# Residue replacements in a minibinder against a phage tail protein

The target was a phage tail protein from a Chloroflexota bacterium.

Target sequence: MAFVDGNGSRFRIADVNGVARDLSAFITEVRGLPGARSLYEVTALGDSGARFNPSVDAVEFTLRGIYDDTTSAGVDVVLGALRYHTSPVVFEYAPSGFAASKPRYTGECWVRSYELASRAGGPVSWQATLQVEGVTTRIVGT

Starting binder: ESFIERVQEKFEKNPPKPEVLEEVFEEFEEKKDIESENDFILFLWFVLAFARANGMSRRRAQRIVQRLIRAYQQ

Predicted starting complex, target first:
């Protein structure tokens, strides 16, 4: 296959306690990342460290998915609590998955909205709007 | 249980306090049982997320990540 299948995409976000939550199994769409202005950084283990450059431009992105209310780690618990969180949280979007050789886009964000939609005969779905704080950094491992 | 699983569990069971990060750093340096470069990169992500949730500044969190990278390369 010459194209990347969207089913292989992964998304992680820190919950209100800073615990990494992989929401990929319930996400059907990621739209708007990496955004208008991204800073690129290549981190190799032979380098002396990661470099980050600040940006003032605020990027907004959207997640859509299937409702999941699993306790502690589920989408509803994670995104629901983040709506009221008082600091930005770390996220990571990996269009080709979390393999070391593939690019990942990371940054910090706020959850601006988390909305549910129900209709008879179909699964409950959700949409979240998230605002990036600062920059989105592209990382590729070796 | 892998190192990554142990770190995840510790961060799930504890509030994001600096003491918890120090315990994880000590285990990382003592055990040296990270199985792959991918796991190490994931470990950096776990640490960054937890530190930022504690309210640690970006600058300090970046310094911690740099310290871990240097320790891993030795």
């Amino acid at each position: 296959m010459a194209f990347v299948d969207g089913n292989g995409s992964r998304f992680r976000i820190a919950d209100v306690n800073g615990v990494a939550r992989d929401l990929s199994a319930f996400i059907t769409e990621v739209r708007g990342l990496p955004g208008a202005r991204s800073l690129y950084e290549v981190t190799a283990l032979g380098d002396s460290g990661a470099r980050f450059n600040p940006s003032v431009d605020a990027v907004e992105f959207t997640l859509r998915g299937i409702y999941d209310d699993t306790t502690s780690a589920g989408v509803d618990v994670v995104l629901g609590a983040l709506r009221y969180h008082t600091s930005p949280v770390v996220f990571e979007y990996a269009p080709s998955g979390f393999a070391a050789s593939k690019p990942r886009y990371t940054g910090e964000c706020w959850v601006r909205s988390y909305e549910l939609a129900s209709r008879a005969g179909g699964p409950v779905s959700w949409q979240a709007t998230l605002q990036v704080e600062g920059v989105t950094t592209r990382i590729v491992g070796t | 249980e892998s190192f990554i699983e142990r770190v995840q569990e510790k961060f799930e069971k504890n509030p994001p306090k600096p003491e918890v990060l120090e315990e994880v750093f000590e285990e990382f340096e003592e055990k040296k049982d990270i199985e792959s470069e991918n796991d190490f990169i994931l470990f950096l992500w776990f640490v960054l997320a937890f530190a930022r949730a504690n309210g640690m500044s970006r600058r300090r969190a970046q310094r911690i990540v740099q310290r871990l990278i240097r320790a891993y390369q030795q």

All structures and outcomes here were computed, with designs judged by a predicted interface score and never by experiment.

## Design 1: L42D

L42D, in binder helix 3, improved predicted binding over the starting sequence. The leucine had only grazed target R12, whereas aspartate formed salt bridges with target R12 and R104. Pairing with these arginines apparently outweighed the nearby negative charge of target E92. Binder N38 also gained hydrogen bonds to target R104 and the F98 backbone, and binder I41 settled against R104. This became the parent, meaning the best design so far and the base for further replacements.

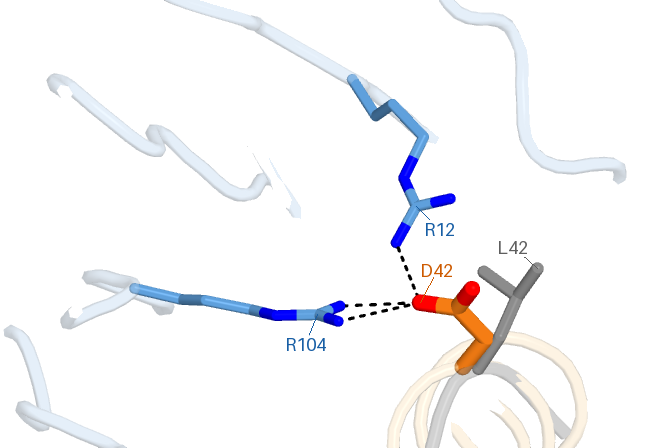
L42D beside target R12 and R104, with the old side chain in gray, the new one in orange and target residues in blue. The close-ups each come from a single predicted structure, whose polar contacts are dashed; a bond that most other predictions lack is treated as absent in the text.

## Design 2: R58K

R58K, in helix 4, scored level with the parent and was not kept. Arginine had formed salt bridges with target E108 and E133, while lysine retained only the one to E108. The bridge to E133 therefore seemed dispensable, at least with a positive charge still facing E108.

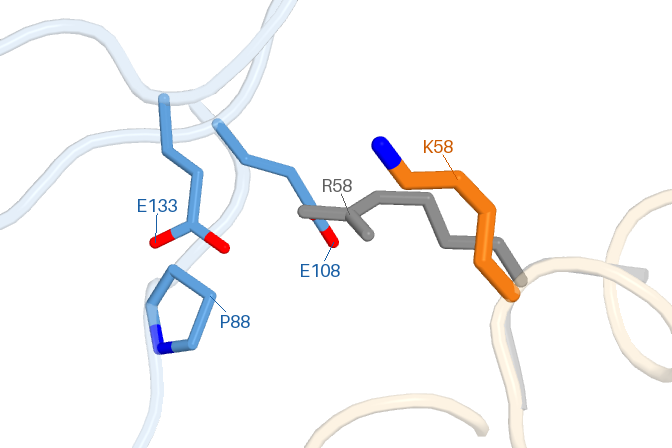
R58K with target P88, E108 and E133.

## Design 3: P16S

Predicted binding was unchanged by the loop replacement P16S. Proline and serine each just brushed target N17. Binder P15 gained packing against N17, while binder E12 lost its packing against target R21, a reshuffling with no evident net benefit. Proline stayed.

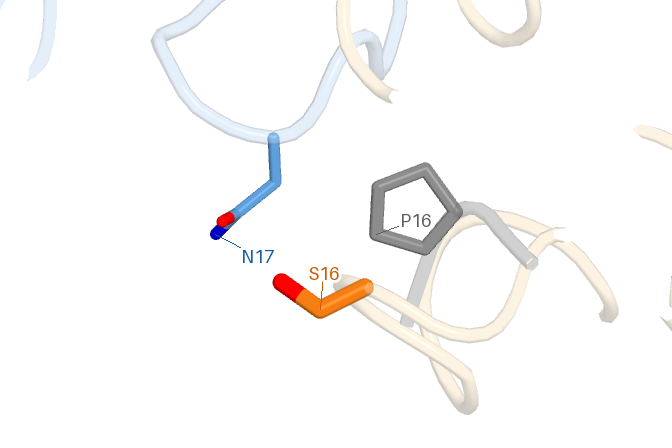
P16S next to target N17.

## Design 4: Q8D+R58G

With Q8D+R58G, predicted affinity fell sharply, and the pair was dropped. In the parent, Q8 in helix 1 hydrogen-bonded to the backbone of target A20, and binder R58 paired with target E108 and E133. The variant could not be placed reliably on the target, so its contacts were unknown. Aspartate lacks glutamine's reach and hydrogen-bond donor, while glycine removes the positive charge and can loosen a helix. Either replacement, or both, could have been responsible.

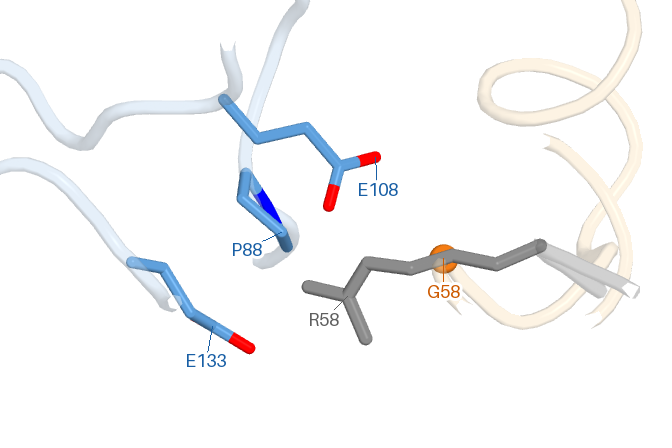
The R58G replacement with target P88, E108 and E133.

## Design 5: Q8H+A53R

Q8H+A53R ranked far lower than the parent and was discarded. Binder Q8 had bonded to the target A20 backbone, and A53 in helix 3 had lightly touched target V16, N17 and G18. No trustworthy complex emerged for the variant. Arginine may have crowded that turn of the target, or histidine may have missed the hydrogen bond, but the effects could not be separated.

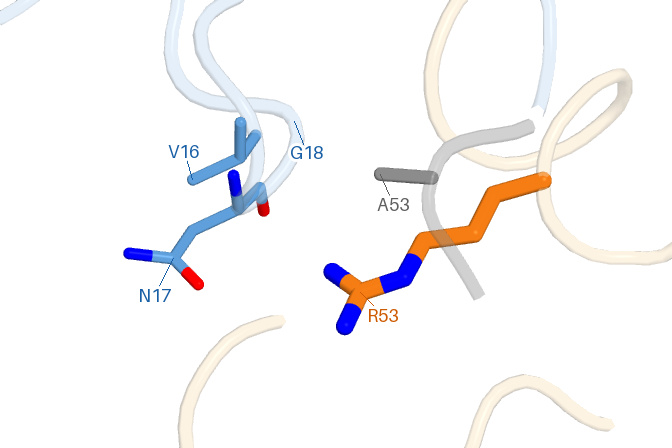
The A53R replacement beside target V16, N17 and G18.

## Design 6: F40L

F40L, in helix 3, scored far below the parent, so phenylalanine was retained. Its ring had rested against target L45, and with leucine the binding arrangement became uncertain. Both side chains are hydrophobic, which suggests that the ring's size or shape mattered, either at that contact or in supporting the binder's own fold.

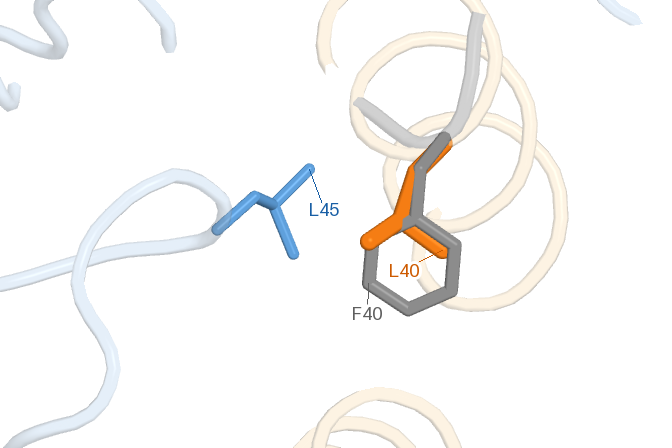
F40L next to target L45.

## Design 7: N38S

Predicted binding was reduced by N38S in helix 3, and asparagine stayed. Serine preserved the hydrogen bonds to target R104 and the F98 backbone and added packing against target A100, while binder E37 gained contact with target G141. These contacts did not explain the decline.

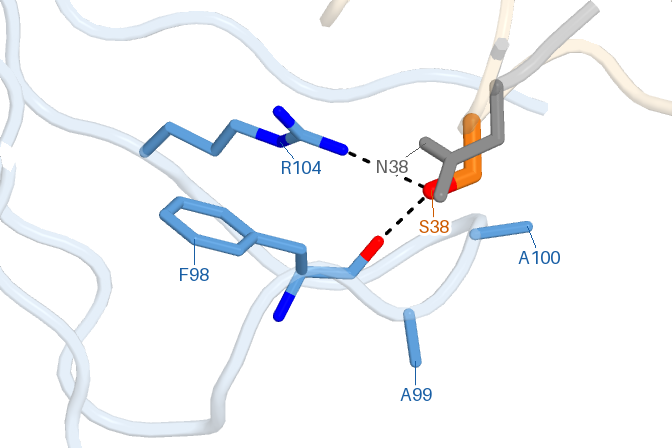
N38S among target F98, A99, A100 and R104.

## Design 8: E37L

E37L, also in helix 3, was far inferior by the score and was rejected. Glutamate had lain against target A44, L45 and T142 and hydrogen-bonded to T142. The leucine variant had no dependable placement. Leucine offers packing surface but no side-chain hydrogen bonding, so losing the polar group was a plausible cause.

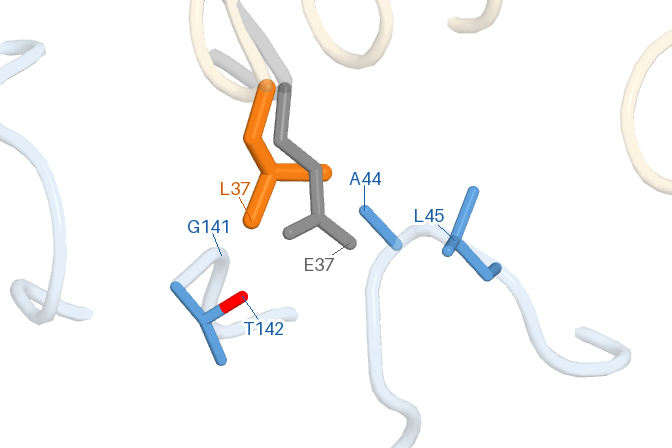
E37L laid onto the parent's pose, with target A44, L45, G141 and T142.

## Design 9: W45F

Predicted affinity rose sharply with W45F in helix 3. Tryptophan had packed against target R12, I13, A20, V90, F91 and E92 and hydrogen-bonded to T106. Phenylalanine kept that packing except at I13 and gave up the T106 bond, and binder N38 lost its hydrogen bond to target R104. Those losses alone could not account for a gain, but the smaller ring may have fitted the target's strands more comfortably. The new parent carried L42D+W45F.

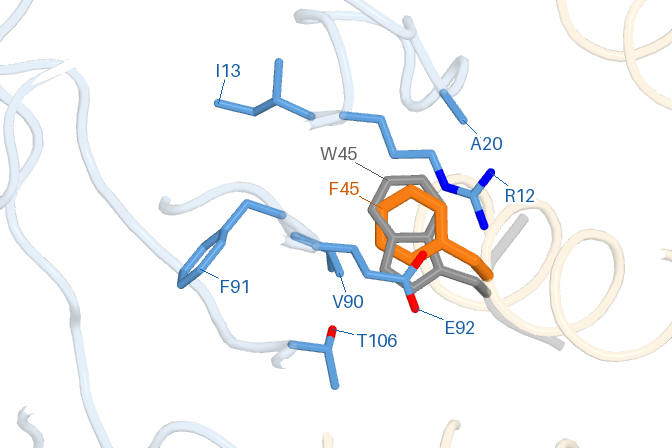
W45F against target R12, I13, A20, V90, F91, E92 and T106.

## Design 10: F43L

F43L ranked alongside the parent and was not adopted. Neither residue at this helix 3 position made a lasting contact with the target, consistent with the neutral result. Elsewhere, binder N38 regained its hydrogen bond to target R104 and binder F46 met target R12, without a clear benefit.

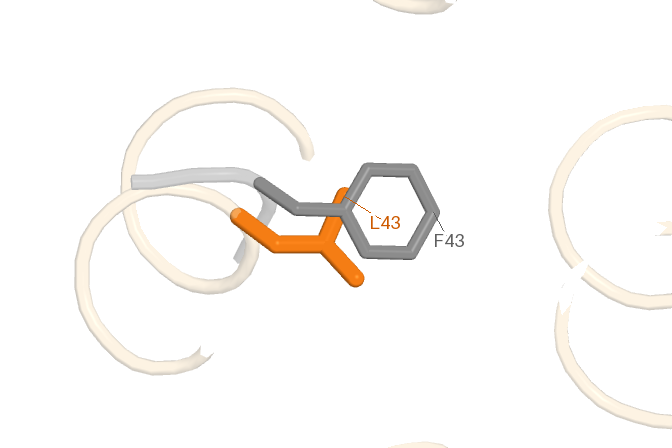
F43L, with no target residue close enough to be drawn.

## Design 11: F50L

F50L, in helix 3, greatly reduced predicted binding and was set aside. The backbone of binder F50 had hydrogen-bonded to the backbone of target G18, and the variant gave no reliable bound structure. Leucine has the same backbone groups, so that contact offered no direct explanation.

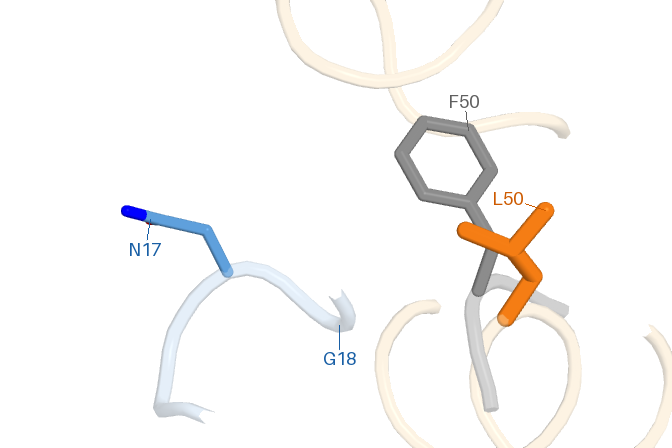
F50L near target N17 and G18.

## Design 12: F46I+A53G

F46I+A53G scored above the parent. Both replacements trimmed helix 3. Phenylalanine had packed against target A20, which isoleucine only skimmed, and the light contact of alanine with target N17 and G18 narrowed to G18 with glycine.

Farther away, binder N38 gained side-chain and backbone hydrogen bonds to target R104, binder I41 reached target I139, and binder E12 lost packing against target V19 and R21. The reduced bulk may have let the helix settle differently, although neither replacement could be credited alone. Both joined L42D+W45F in the parent.

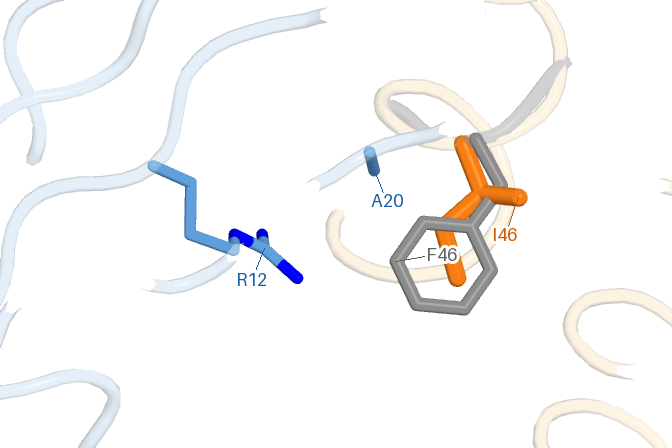
The F46I replacement with target R12 and A20.

## Design 13: I41Y

I41Y, in helix 3, left predicted affinity about where it was. Isoleucine had packed against target R104 and I139, whereas tyrosine lay against target I139, V140 and G141. The larger side chain apparently traded one patch for another of similar value, and the parent kept isoleucine.

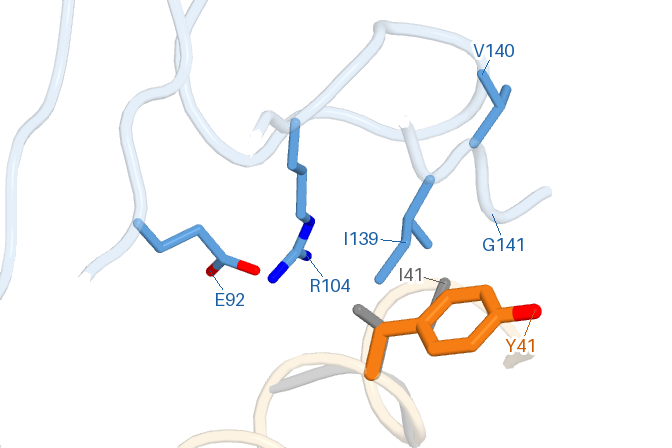
I41Y with target E92, R104, I139, V140 and G141.

## Design 14: A49I+F50Y

The helix 3 pair A49I+F50Y ranked far lower than the parent and went no further. Binder A49 had lightly touched target A14, G18 and V90, next to the backbone bond between binder F50 and target G18. The variant's position on the target was unresolved. A branched isoleucine might have pushed the helix away, but tyrosine could also have contributed.

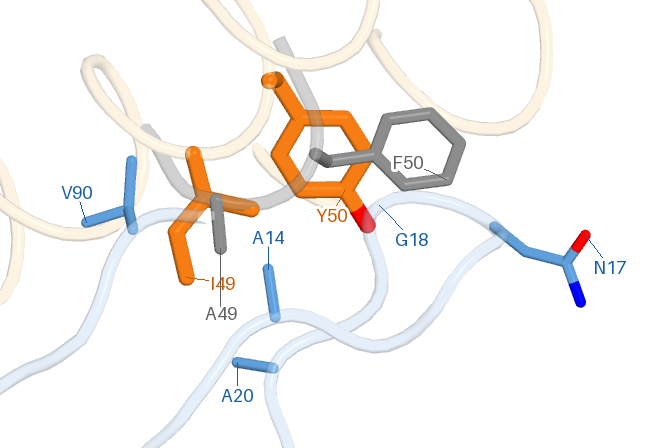
A49I+F50Y with target A14, N17, G18, A20 and V90.

## Design 15: A49N

Predicted affinity dropped steeply with A49N, so alanine remained. Its light contacts with target A14, G18 and V90 gave way to a complex too uncertain to interpret. Changing position 49 was enough on its own here, perhaps because the larger, polar amide had little room against this mostly nonpolar patch.

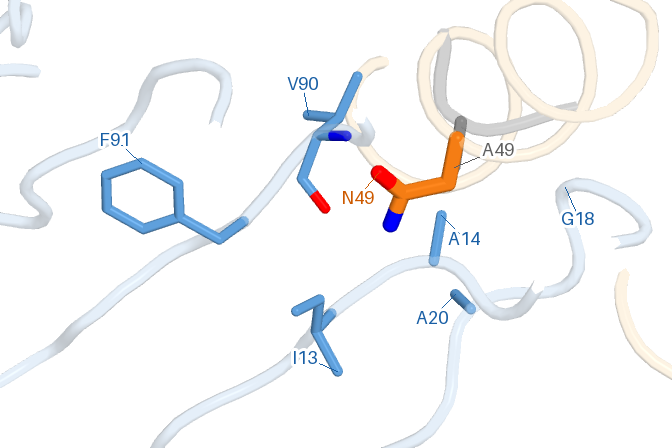
A49N laid onto the parent's pose, with target I13, A14, G18, A20, V90 and F91.

## Design 16: E1S+A49S

E1S+A49S was comparable to the parent by the score and was not carried forward. The binder's first residue had no persistent target contact in either form. Serine at binder position 49 grazed target A14, G18 and V90, as alanine had, and also A20. Its tolerance supported the idea that this position needed a small side chain.

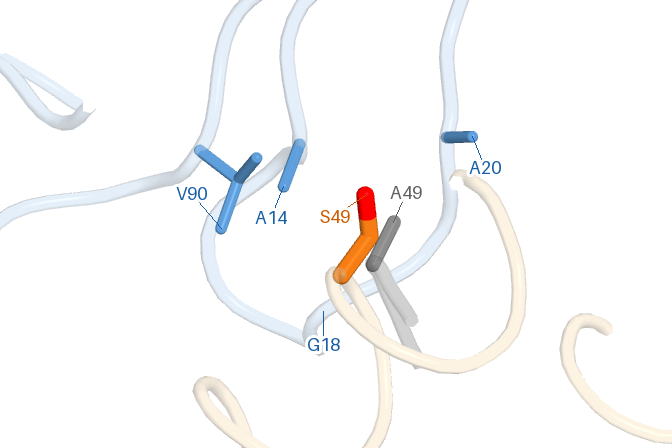
The A49S replacement with target A14, G18, A20 and V90.

## Design 17: L48K+F50A

Predicted binding held steady with L48K+F50A in helix 3, and the parent stood. Leucine had packed against target V90, which lysine hardly reached, suggesting that this contact was not essential. Alanine at binder position 50 maintained the backbone hydrogen bond to target G18.

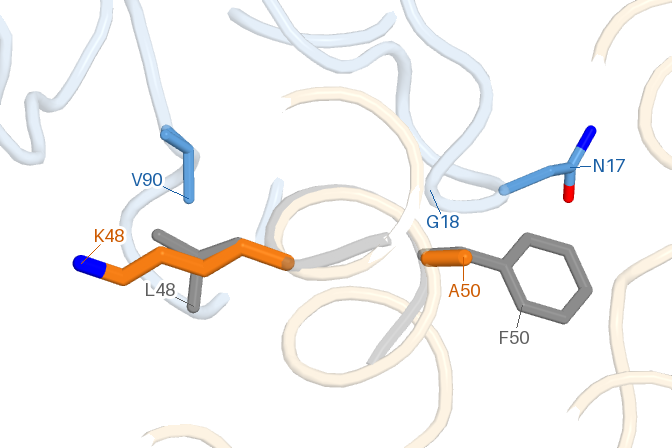
L48K+F50A with target N17, G18 and V90.

## Design 18: F50A

F50A alone also scored about the same as the parent and was not kept. The backbone bond to target G18 persisted, and binder A49 gained packing against target A14. The aromatic ring was thus dispensable in this parent, so the F50L result could not simply be read as a need for it. Leucine's shape might have mattered, or the background, since F50L preceded F46I+A53G.

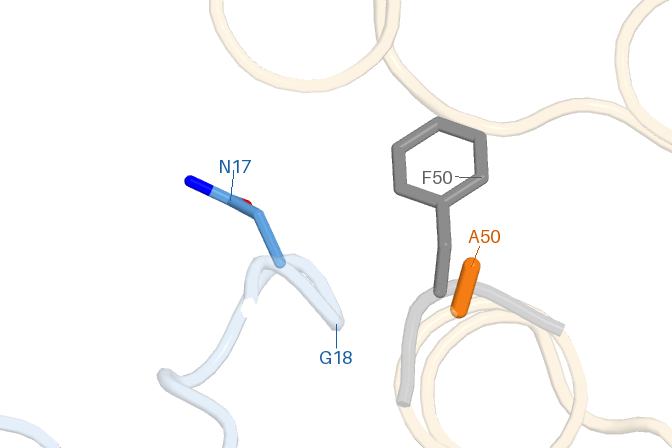
F50A near target N17 and G18.

## The best design and what the predictions favored

Design 12, carrying L42D+W45F+F46I+A53G, was the best overall. It ranked far higher than the starting binder, and its interface was predicted with confidence.

Final binder: ESFIERVQEKFEKNPPKPEVLEEVFEEFEEKKDIESENDFIDFLFIVLAFARGNGMSRRRAQRIVQRLIRAYQQ

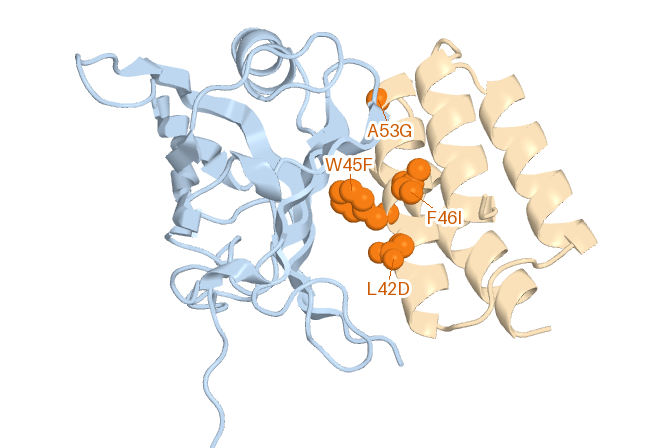
The whole final complex, with the target in pale blue, the binder in pale orange and side chains that differ from the start as orange spheres.

The predictions favored an interface carried by binder helix 3 against the target's strands. At its center, position 45 did much better with phenylalanine than tryptophan on the patch formed by target R12, A20, V90, F91 and E92. Beside it, binder position 42 favored aspartate, paired with target R12 and R104. Binder E37 and N38 supplied hydrogen bonds to target T142, F98 and R104 and were best left alone, as was binder F40, although its contact with target L45 was not part of the final interface.

Toward the target's turn around G18, the predictions favored limited bulk: alanine or serine at binder position 49, and I46 with G53 as a pair. Binder position 50 bonded through its backbone and accepted phenylalanine or alanine. Around the edges, binder Q8 bonded to the target A20 backbone, binder E12 paired with target R21, and binder R52 and R58 met target E108, with lysine serving about as well at 58. Binder positions 16, 41, 43 and 48 tolerated the replacements tried.

The predictions argued against E37L, N38S, F40L, A49N and F50L individually, and against Q8D+R58G, Q8H+A53R and A49I+F50Y as pairs. Overall, they favored matched charges and side chains sized to their sites over extra bulk or contact alone.